The starting design is a nanobody modelled against a bacterial helix-turn-helix domain-containing protein, with all three of its CDR loops on the target.

Target sequence: MESQTAYKLLFTDYPDVVNVEQMCEMLGGICDKTAYRLLKSGKIKSFIVGRRYRIPKLNILEYLDLIEKSTA

Starting nanobody: EVQVVESGGGLVQPGGSLRLSCAASGFGPGDFIIVMGWYRQAPGNQHERVAIITALGDTLYPDSVKGRFTISRDNAKNTGYLQMNSLKSEDTAVYYCATLSISGDAHLTRYWGQGTQVTVSS

Predicted starting complex, target first:
Amino acid sequence: MESQTAYKLLFTDYPDVVNVEQMCEMLGGICDKTAYRLLKSGKIKSFIVGRRYRIPKLNILEYLDLIEKSTA
Amino acid sequence: EVQVVESGGGLVQPGGSLRLSCAASGFGPGDFIIVMGWYRQAPGNQHERVAIITALGDTLYPDSVKGRFTISRDNAKNTGYLQMNSLKSEDTAVYYCATLSISGDAHLTRYWGQGTQVTVSS
Repeated sequence: MESQTAYKLLFTDYPDVVNVEQMCEMLGGICDKTAYRLLKSGKIKSFIVGRRYRIPKLNILEYLDLIEKSTA
Repeated sequence: EVQVVESGGGLVQPGGSLRLSCAASGFGPGDFIIVMGWYRQAPGNQHERVAIITALGDTLYPDSVKGRFTISRDNAKNTGYLQMNSLKSEDTAVYYCATLSISGDAHLTRYWGQGTQVTVSS
């Protein structure tokens, strides 16, 4: 399965759930402002715990079109 | 104006090698190429992704080319490469480079080259 292979082989130095700083690095060094825009708009799905964004790595891969999107 | 230009295609014998290059230019300030990839299309077929590389150097290959093709990139030059070894007739296709870039406005844009022909024939 392409999505499972991509998840196992890409961004291997990052945890399954990342913070905004880590997401910025994964996206090639984008600034915090751009990152928060992606999260607030829902372009990258995330959730908030303790006033901090928590971003599943899988959702970043989905945004980058590196895995198959989940079925409804 | 963003341009993506492939080079290095040609005619090669089975078992031979080719190295494709992908030069990307014309990006604005604050734009980042997150992913560079190589795709191929043979007549009558859909596009097949044959390699991708992230800005951090992580790579992904389908089983059809794994172990034979190697993607690399030079971020300072916005240039990507595809080393194709042990070529087979089944690898005959037009090869396209594509970049996936993000702007400062969080817009994700994919840019395609015009393609370069690779023909593997005895």

Residues are numbered sequentially along each chain, not by an antibody scheme. CDR1 sits against target Leu27, Ile30 and Leu64, CDR2 covers target Leu10, Phe11 and Tyr14, and CDR3 reaches target Arg37, Leu38 and Tyr63. All structures and binding changes here are computed, not measured. Each mutant is built on and compared with the reference, the best design so far.

## Positions 32, 54, 56 and 59

What do Phe32 to Leu, Thr54 to Ser, Leu56 to Phe and Thr59 to Ser do together?

The mutant scores below the start. Originally, Phe32 in CDR1 lies against target Gly29 and Ile30, while in CDR2 Thr54 and Leu56 meet target Phe11 and Thr59 only grazes the surface. The mutant cannot be placed reliably, and no single edit can be blamed.

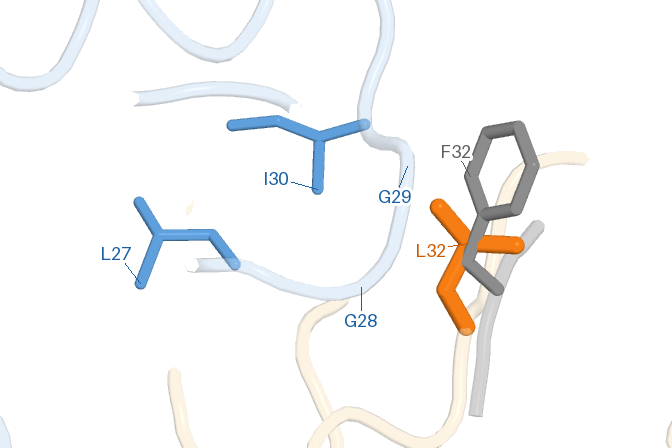
Phe32 to Leu beside target Leu27, Gly29 and Ile30, with the old side chain gray, the new one orange and target residues blue. Here and below, any dashes link polar atoms that lie close in one sampled model; the description keeps to bonds found in a majority of the models.

## Position 103

Does Ser103 to Asp matter?

Predicted binding is about the same. Either CDR3 side chain merely brushes target Thr34, so the added charge probably has little to act on.

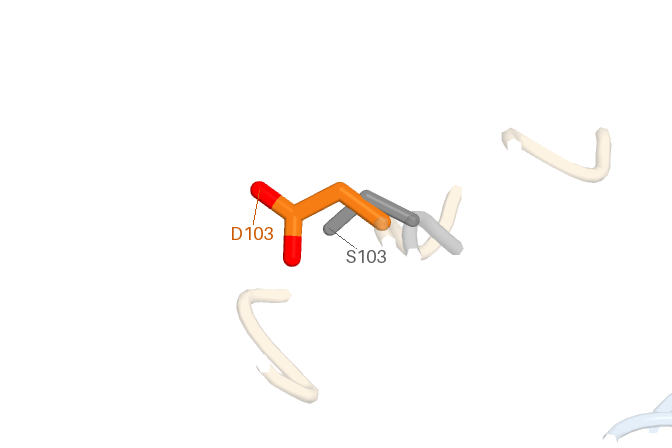
Ser103 to Asp, with no target residue near enough to draw.

## Position 54

How does Thr54 to Met fare?

Predicted affinity decreases. Threonine rests on target Phe11, and the mutant has no dependable pose. The longer methionine may not fit there.

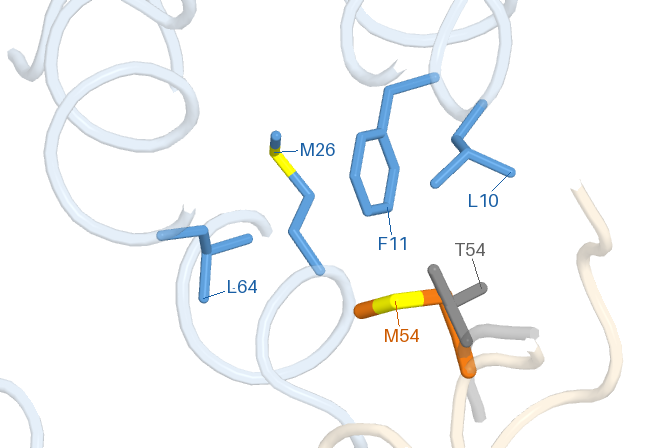
Thr54 to Met among target Leu10, Phe11, Met26 and Leu64.

## Position 58

What about Asp58 to Met?

It is expected to hurt. This CDR2 aspartate touches target Leu10 and hydrogen-bonds to the backbone of target Phe11. Methionine's side chain is a poor substitute for that bond, a plausible cost, though its placement is uncertain.

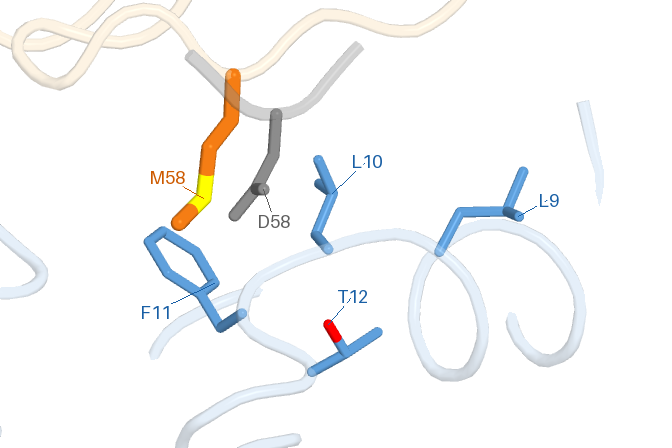
Asp58 to Met near target Leu10, Phe11 and Thr12.

## Position 105

What follows from lengthening a CDR3 acid, Asp105 to Glu?

The mutant scores about level with the reference. The salt bridge to target Arg37 fades to a light touch, while binder Leu60 gains target Leu9. Either these changes offset each other or the bridge contributes little.

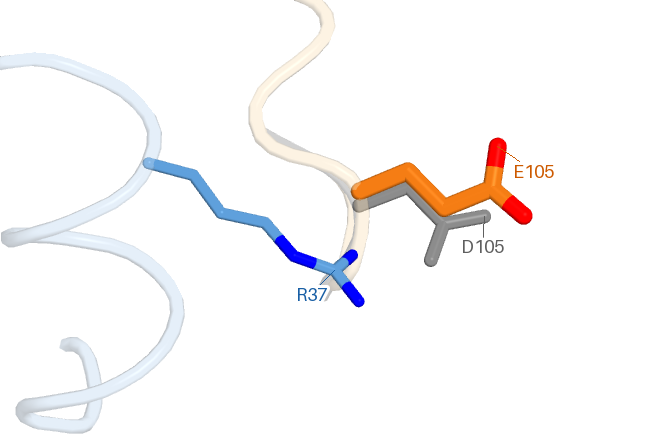
Asp105 to Glu beside target Arg37.

## Position 34

What does Ile34 to Pro do in CDR1?

Predicted binding is far stronger, and this mutant becomes the reference. Proline keeps isoleucine's contacts with target Leu27 and Leu64. Elsewhere, binder Val35, Leu60 and Ile102 gain target Leu64, Leu9 and Leu27, respectively. Proline's ring restricts the backbone, which may seat the loops better on this hydrophobic surface.

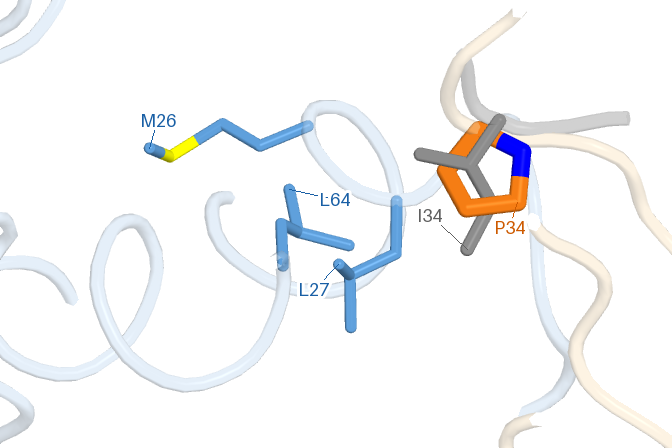
Ile34 to Pro with target Met26, Leu27 and Leu64.

## Positions 34 and 105

How do Pro34 to Tyr and Asp105 to Ala compare?

They score far below the reference, with no trustworthy pose. Pro34 sits against target Leu27 and Leu64, whereas Asp105 now only skims target Arg37 and Lys43. The bulky tyrosine is therefore the likelier cause, though it is not tested alone.

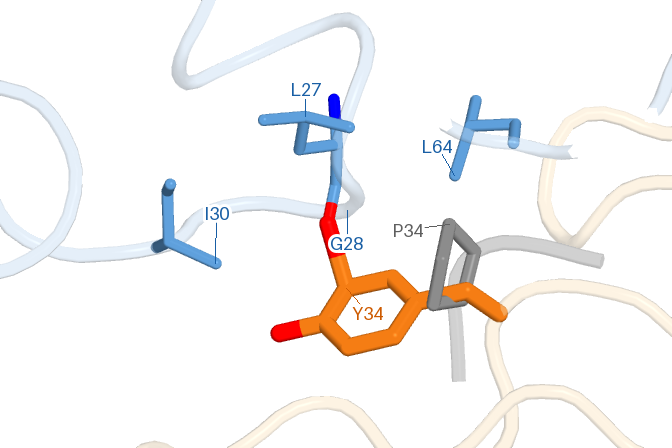
Pro34 to Tyr near target Leu27, Ile30 and Leu64.

## Positions 56 and 103

What if Leu56 to Val accompanies Ser103 to Asp?

Predicted affinity increases, and both edits carry forward. Valine keeps target Phe11 but gives up target Tyr14, while binder position 103 still hardly reaches target Thr34. These contacts do not explain the gain.

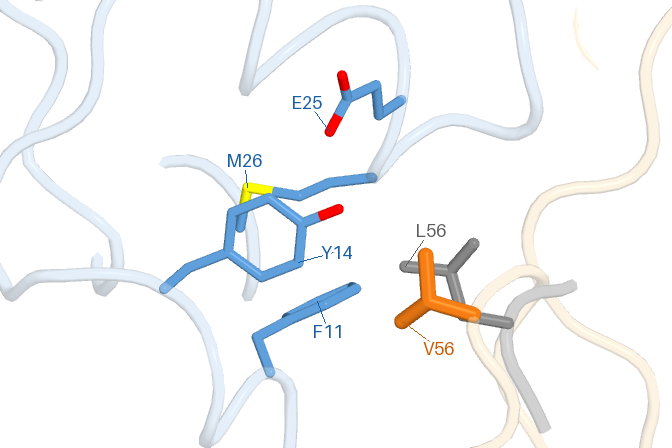
Leu56 to Val beside target Phe11 and Tyr14.

## Positions 32, 56, 58 and 106

What comes of combining Phe32 to Val, Val56 to Ile, Asp58 to Tyr and Ala106 to Ile?

The set is predicted to stabilize the complex and becomes the reference. Tyr58 lies along target Leu10, Phe11 and Thr12, trading aspartate's backbone hydrogen bonds for bonds to the backbone and side chain of target Asp13. Ile56 regains target Tyr14, while Val32 keeps target Ile30 but leaves Gly29.

In CDR3, Ile106 retains target Arg37 and Leu38 and swaps a backbone hydrogen bond to target Lys43 for packing. Binder Asp105 loses its salt bridge to target Arg37. Broader packing may drive the gain, but the credit cannot be divided here.

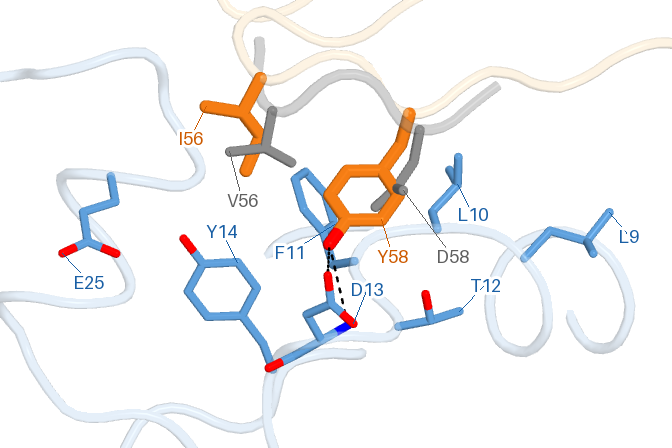
Asp58 to Tyr and Val56 to Ile with target Leu10, Phe11, Thr12, Asp13 and Tyr14.

## Position 104

Does Gly104 to Glu change anything?

Predicted affinity is essentially unchanged. This CDR3 position hydrogen-bonds to target Arg37 through its own backbone, which glutamate preserves, so the side chain seems to matter little.

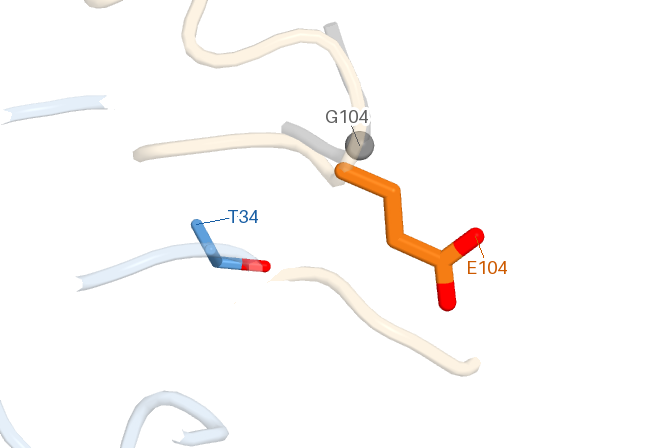
Gly104 to Glu near target Thr34.

## Positions 34 and 56

What happens when Pro34 to Ile and Ile56 to Leu restore the starting residues?

Predicted binding is weaker. Ile34 still meets target Leu27 and Leu64, but binder Val35 loses target Leu64 and Leu66, and binder Ile102 loses target Leu27. Leu56 keeps target Tyr14 and shifts from target Phe11 to Glu25. This fits proline organizing its surroundings, although both edits may contribute.

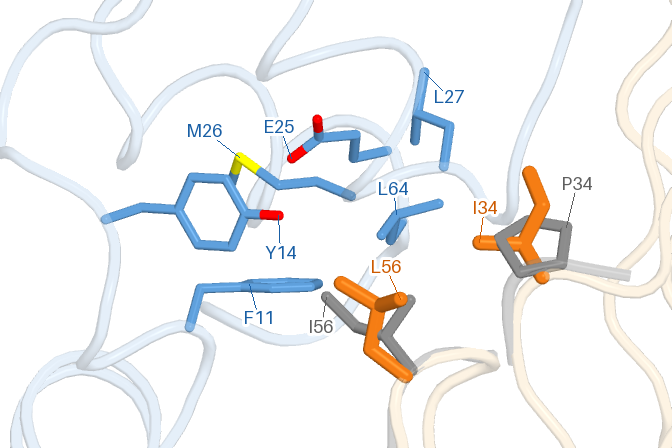
Ile56 to Leu and Pro34 to Ile with target Phe11, Tyr14, Glu25, Leu27 and Leu64.

## Positions 35 and 52

How do the aromatic edits Val35 to Tyr and Ile52 to Phe fare?

They are predicted to destabilize the complex greatly. Tyr35 keeps target Leu64 and Leu66, adding a hydrogen bond to the former's backbone, and Phe52 keeps target Leu10 and Leu66. The contacts alone do not account for the drop, but the rings may crowd these leucines.

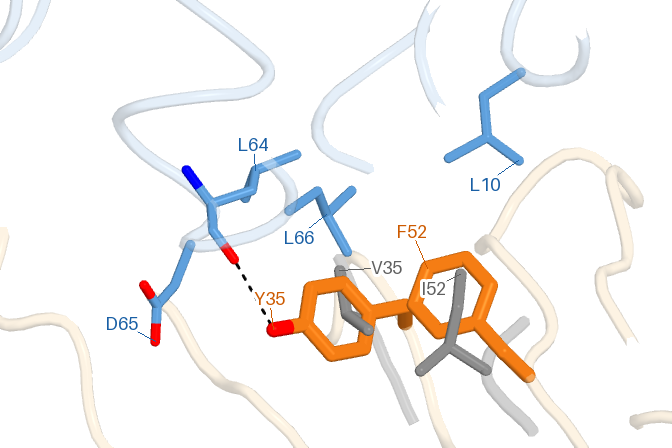
Val35 to Tyr and Ile52 to Phe against target Leu10, Leu64 and Leu66.

## Position 54 again

What does a positive charge, Thr54 to Arg, bring?

Predicted affinity decreases sharply. Arginine keeps target Phe11 and adds a salt bridge to target Asp13 and a hydrogen bond to the target Leu10 backbone. However, binder Val35, Ile52 and Ile56 lose target Leu64, Leu66 and Phe11, respectively. As with methionine, length may be the problem, here disturbing nearby hydrophobic contacts.

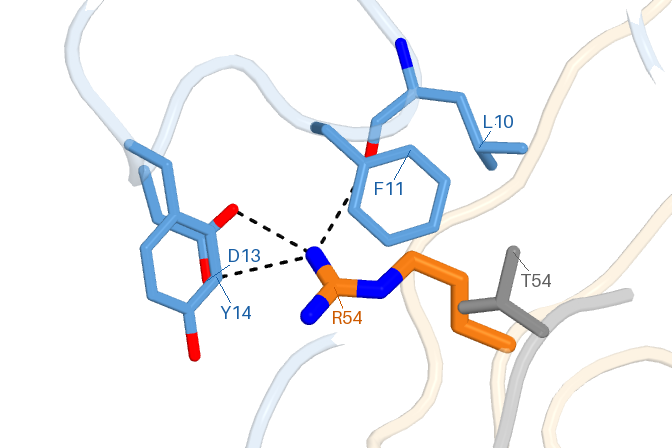
Thr54 to Arg near target Leu10, Phe11 and Asp13.

## Position 60

What is the effect of Leu60 to Ser?

The mutant scores below the reference. This CDR2 leucine nestles among target Met1, Thr5, Ala6, Leu9 and Leu10. Small, polar serine only grazes target Leu10, probably leaving that patch poorly covered.

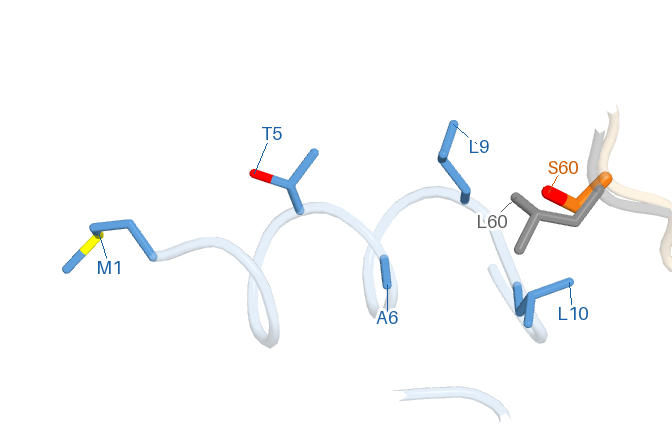
Leu60 to Ser with target Met1, Thr5, Ala6, Leu9 and Leu10.

## Positions 56 and 61

What about Ile56 to Trp with Tyr61 to Phe?

Predicted binding is much weaker. Tryptophan leaves target Phe11 and touches target Tyr14, Met26, Leu61 and Leu64, while binder Ile52, Thr54 and Leu60 all lose contacts. Binder position 61 has no lasting contact either way, so the likelier explanation is that tryptophan displaces CDR2.

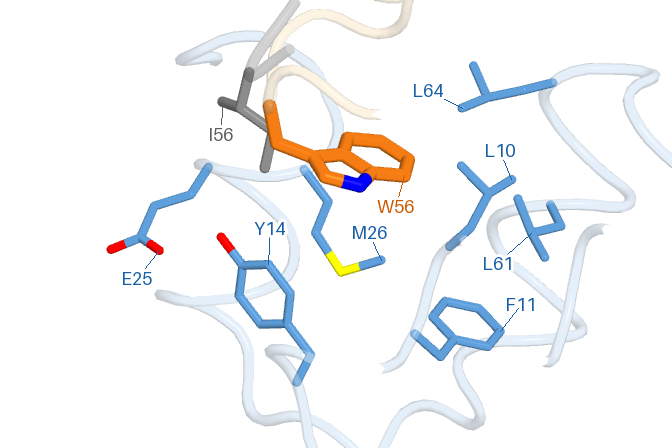
Ile56 to Trp among target Phe11, Tyr14, Met26, Leu61 and Leu64.

## Positions 58 and 106

Do Tyr58 to Glu and Ile106 to Gly help or hurt?

They are expected to hurt. Glu58 bonds to the backbone of target Phe11 and Thr12 instead of target Asp13. Gly106 gains a backbone hydrogen bond to target Tyr63 but has no side chain to cover target Arg37, Leu38 and Lys43. Binder Asp105 recovers its salt bridge, apparently too little to compensate.

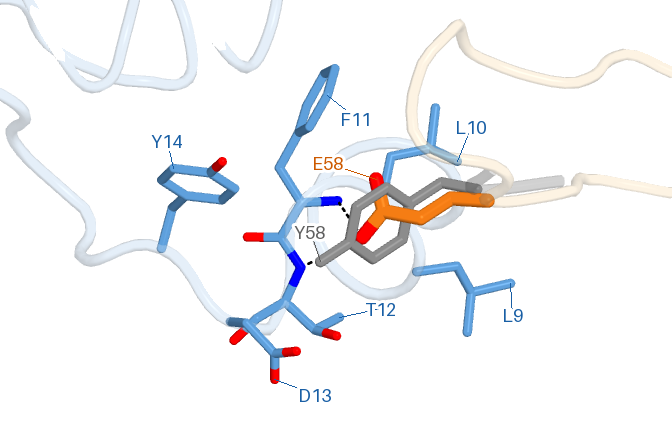
Tyr58 to Glu beside target Leu10, Phe11, Thr12 and Asp13.

## Position 58 again

How does Tyr58 to Gln do on its own?

Predicted affinity decreases. Glutamine retains target Leu10 and Phe11 and bonds to the latter's backbone, but misses target Thr12 and Asp13. Tyrosine's broad ring and distant hydroxyl appear to suit this loop better.

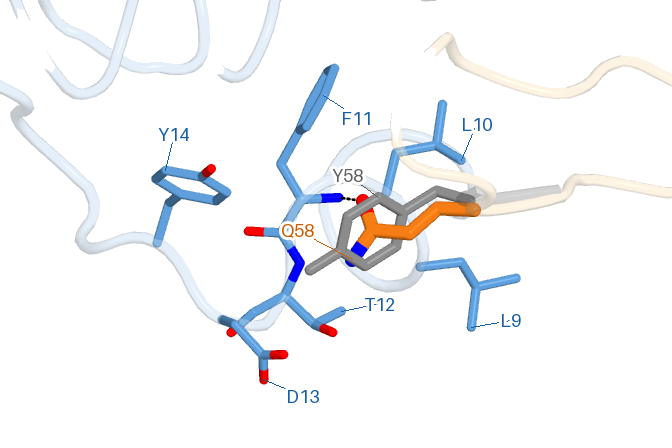
Tyr58 to Gln along target Leu10, Phe11, Thr12 and Asp13.

## Position 106

Does an isomer swap, Ile106 to Leu, register?

Yes, predicted binding is weaker. Leucine still meets target Arg37, Leu38 and Lys43 and adds a backbone hydrogen bond to target Tyr63, but binder Ile102 loses target Leu27. The different branching may shift CDR3.

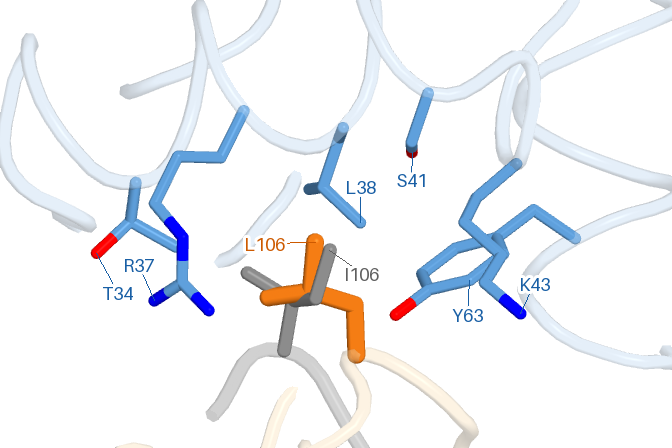
Ile106 to Leu near target Arg37, Leu38, Lys43 and Tyr63.

## Positions 58 and 60

Where do Tyr58 to Phe and Leu60 to Lys lead?

This mutant scores far below the reference. Lacking the hydroxyl, Phe58 touches target Asp13 without hydrogen bonding. Lys60 forms a salt bridge with target Glu2 but keeps only target Ala6 from leucine's patch, and binder Ile52 loses target Leu66. Either edit could be costly.

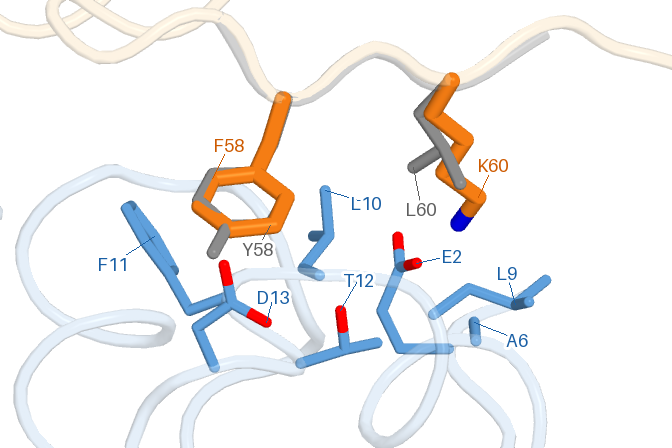
Tyr58 to Phe and Leu60 to Lys with target Glu2, Ala6, Leu10, Phe11 and Asp13.

## What the target wants

The best design scores far above the start and carries Phe32 to Val, Ile34 to Pro, Leu56 to Ile, Asp58 to Tyr, Ser103 to Asp and Ala106 to Ile. Its interface is confidently predicted.

Its sequence: EVQVVESGGGLVQPGGSLRLSCAASGFGPGDVIPVMGWYRQAPGNQHERVAIITAIGYTLYPDSVKGRFTISRDNAKNTGYLQMNSLKSEDTAVYYCATLSIDGDIHLTRYWGQGTQVTVSS

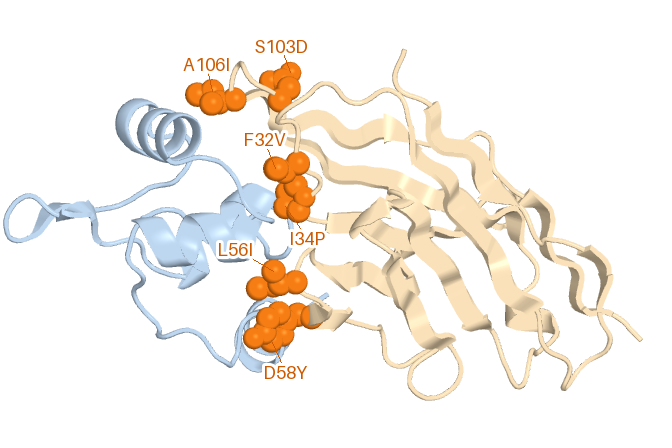
The whole final complex, with the target pale blue, the binder pale orange and side chains that differ from the start as orange spheres.

The predictions favor a closely fitted, mostly hydrophobic interface. On the binder, that means proline at 34 and modest aliphatic side chains at 35 and 52 against the target's leucines. CDR2 does best with compact threonine at 54, isoleucine or valine at 56 against target Phe11, tyrosine at 58 reaching target Asp13, and leucine at 60 on the target's N-terminal patch. CDR3 favors isoleucine at 106, while single acidic edits at 103, 104 and 105 change little.

The predictions argue against long side chains at binder position 54 and, from combined edits, against aromatic rings at 34, 35, 52 and 56. They also discourage giving up hydrophobic packing for a new salt bridge.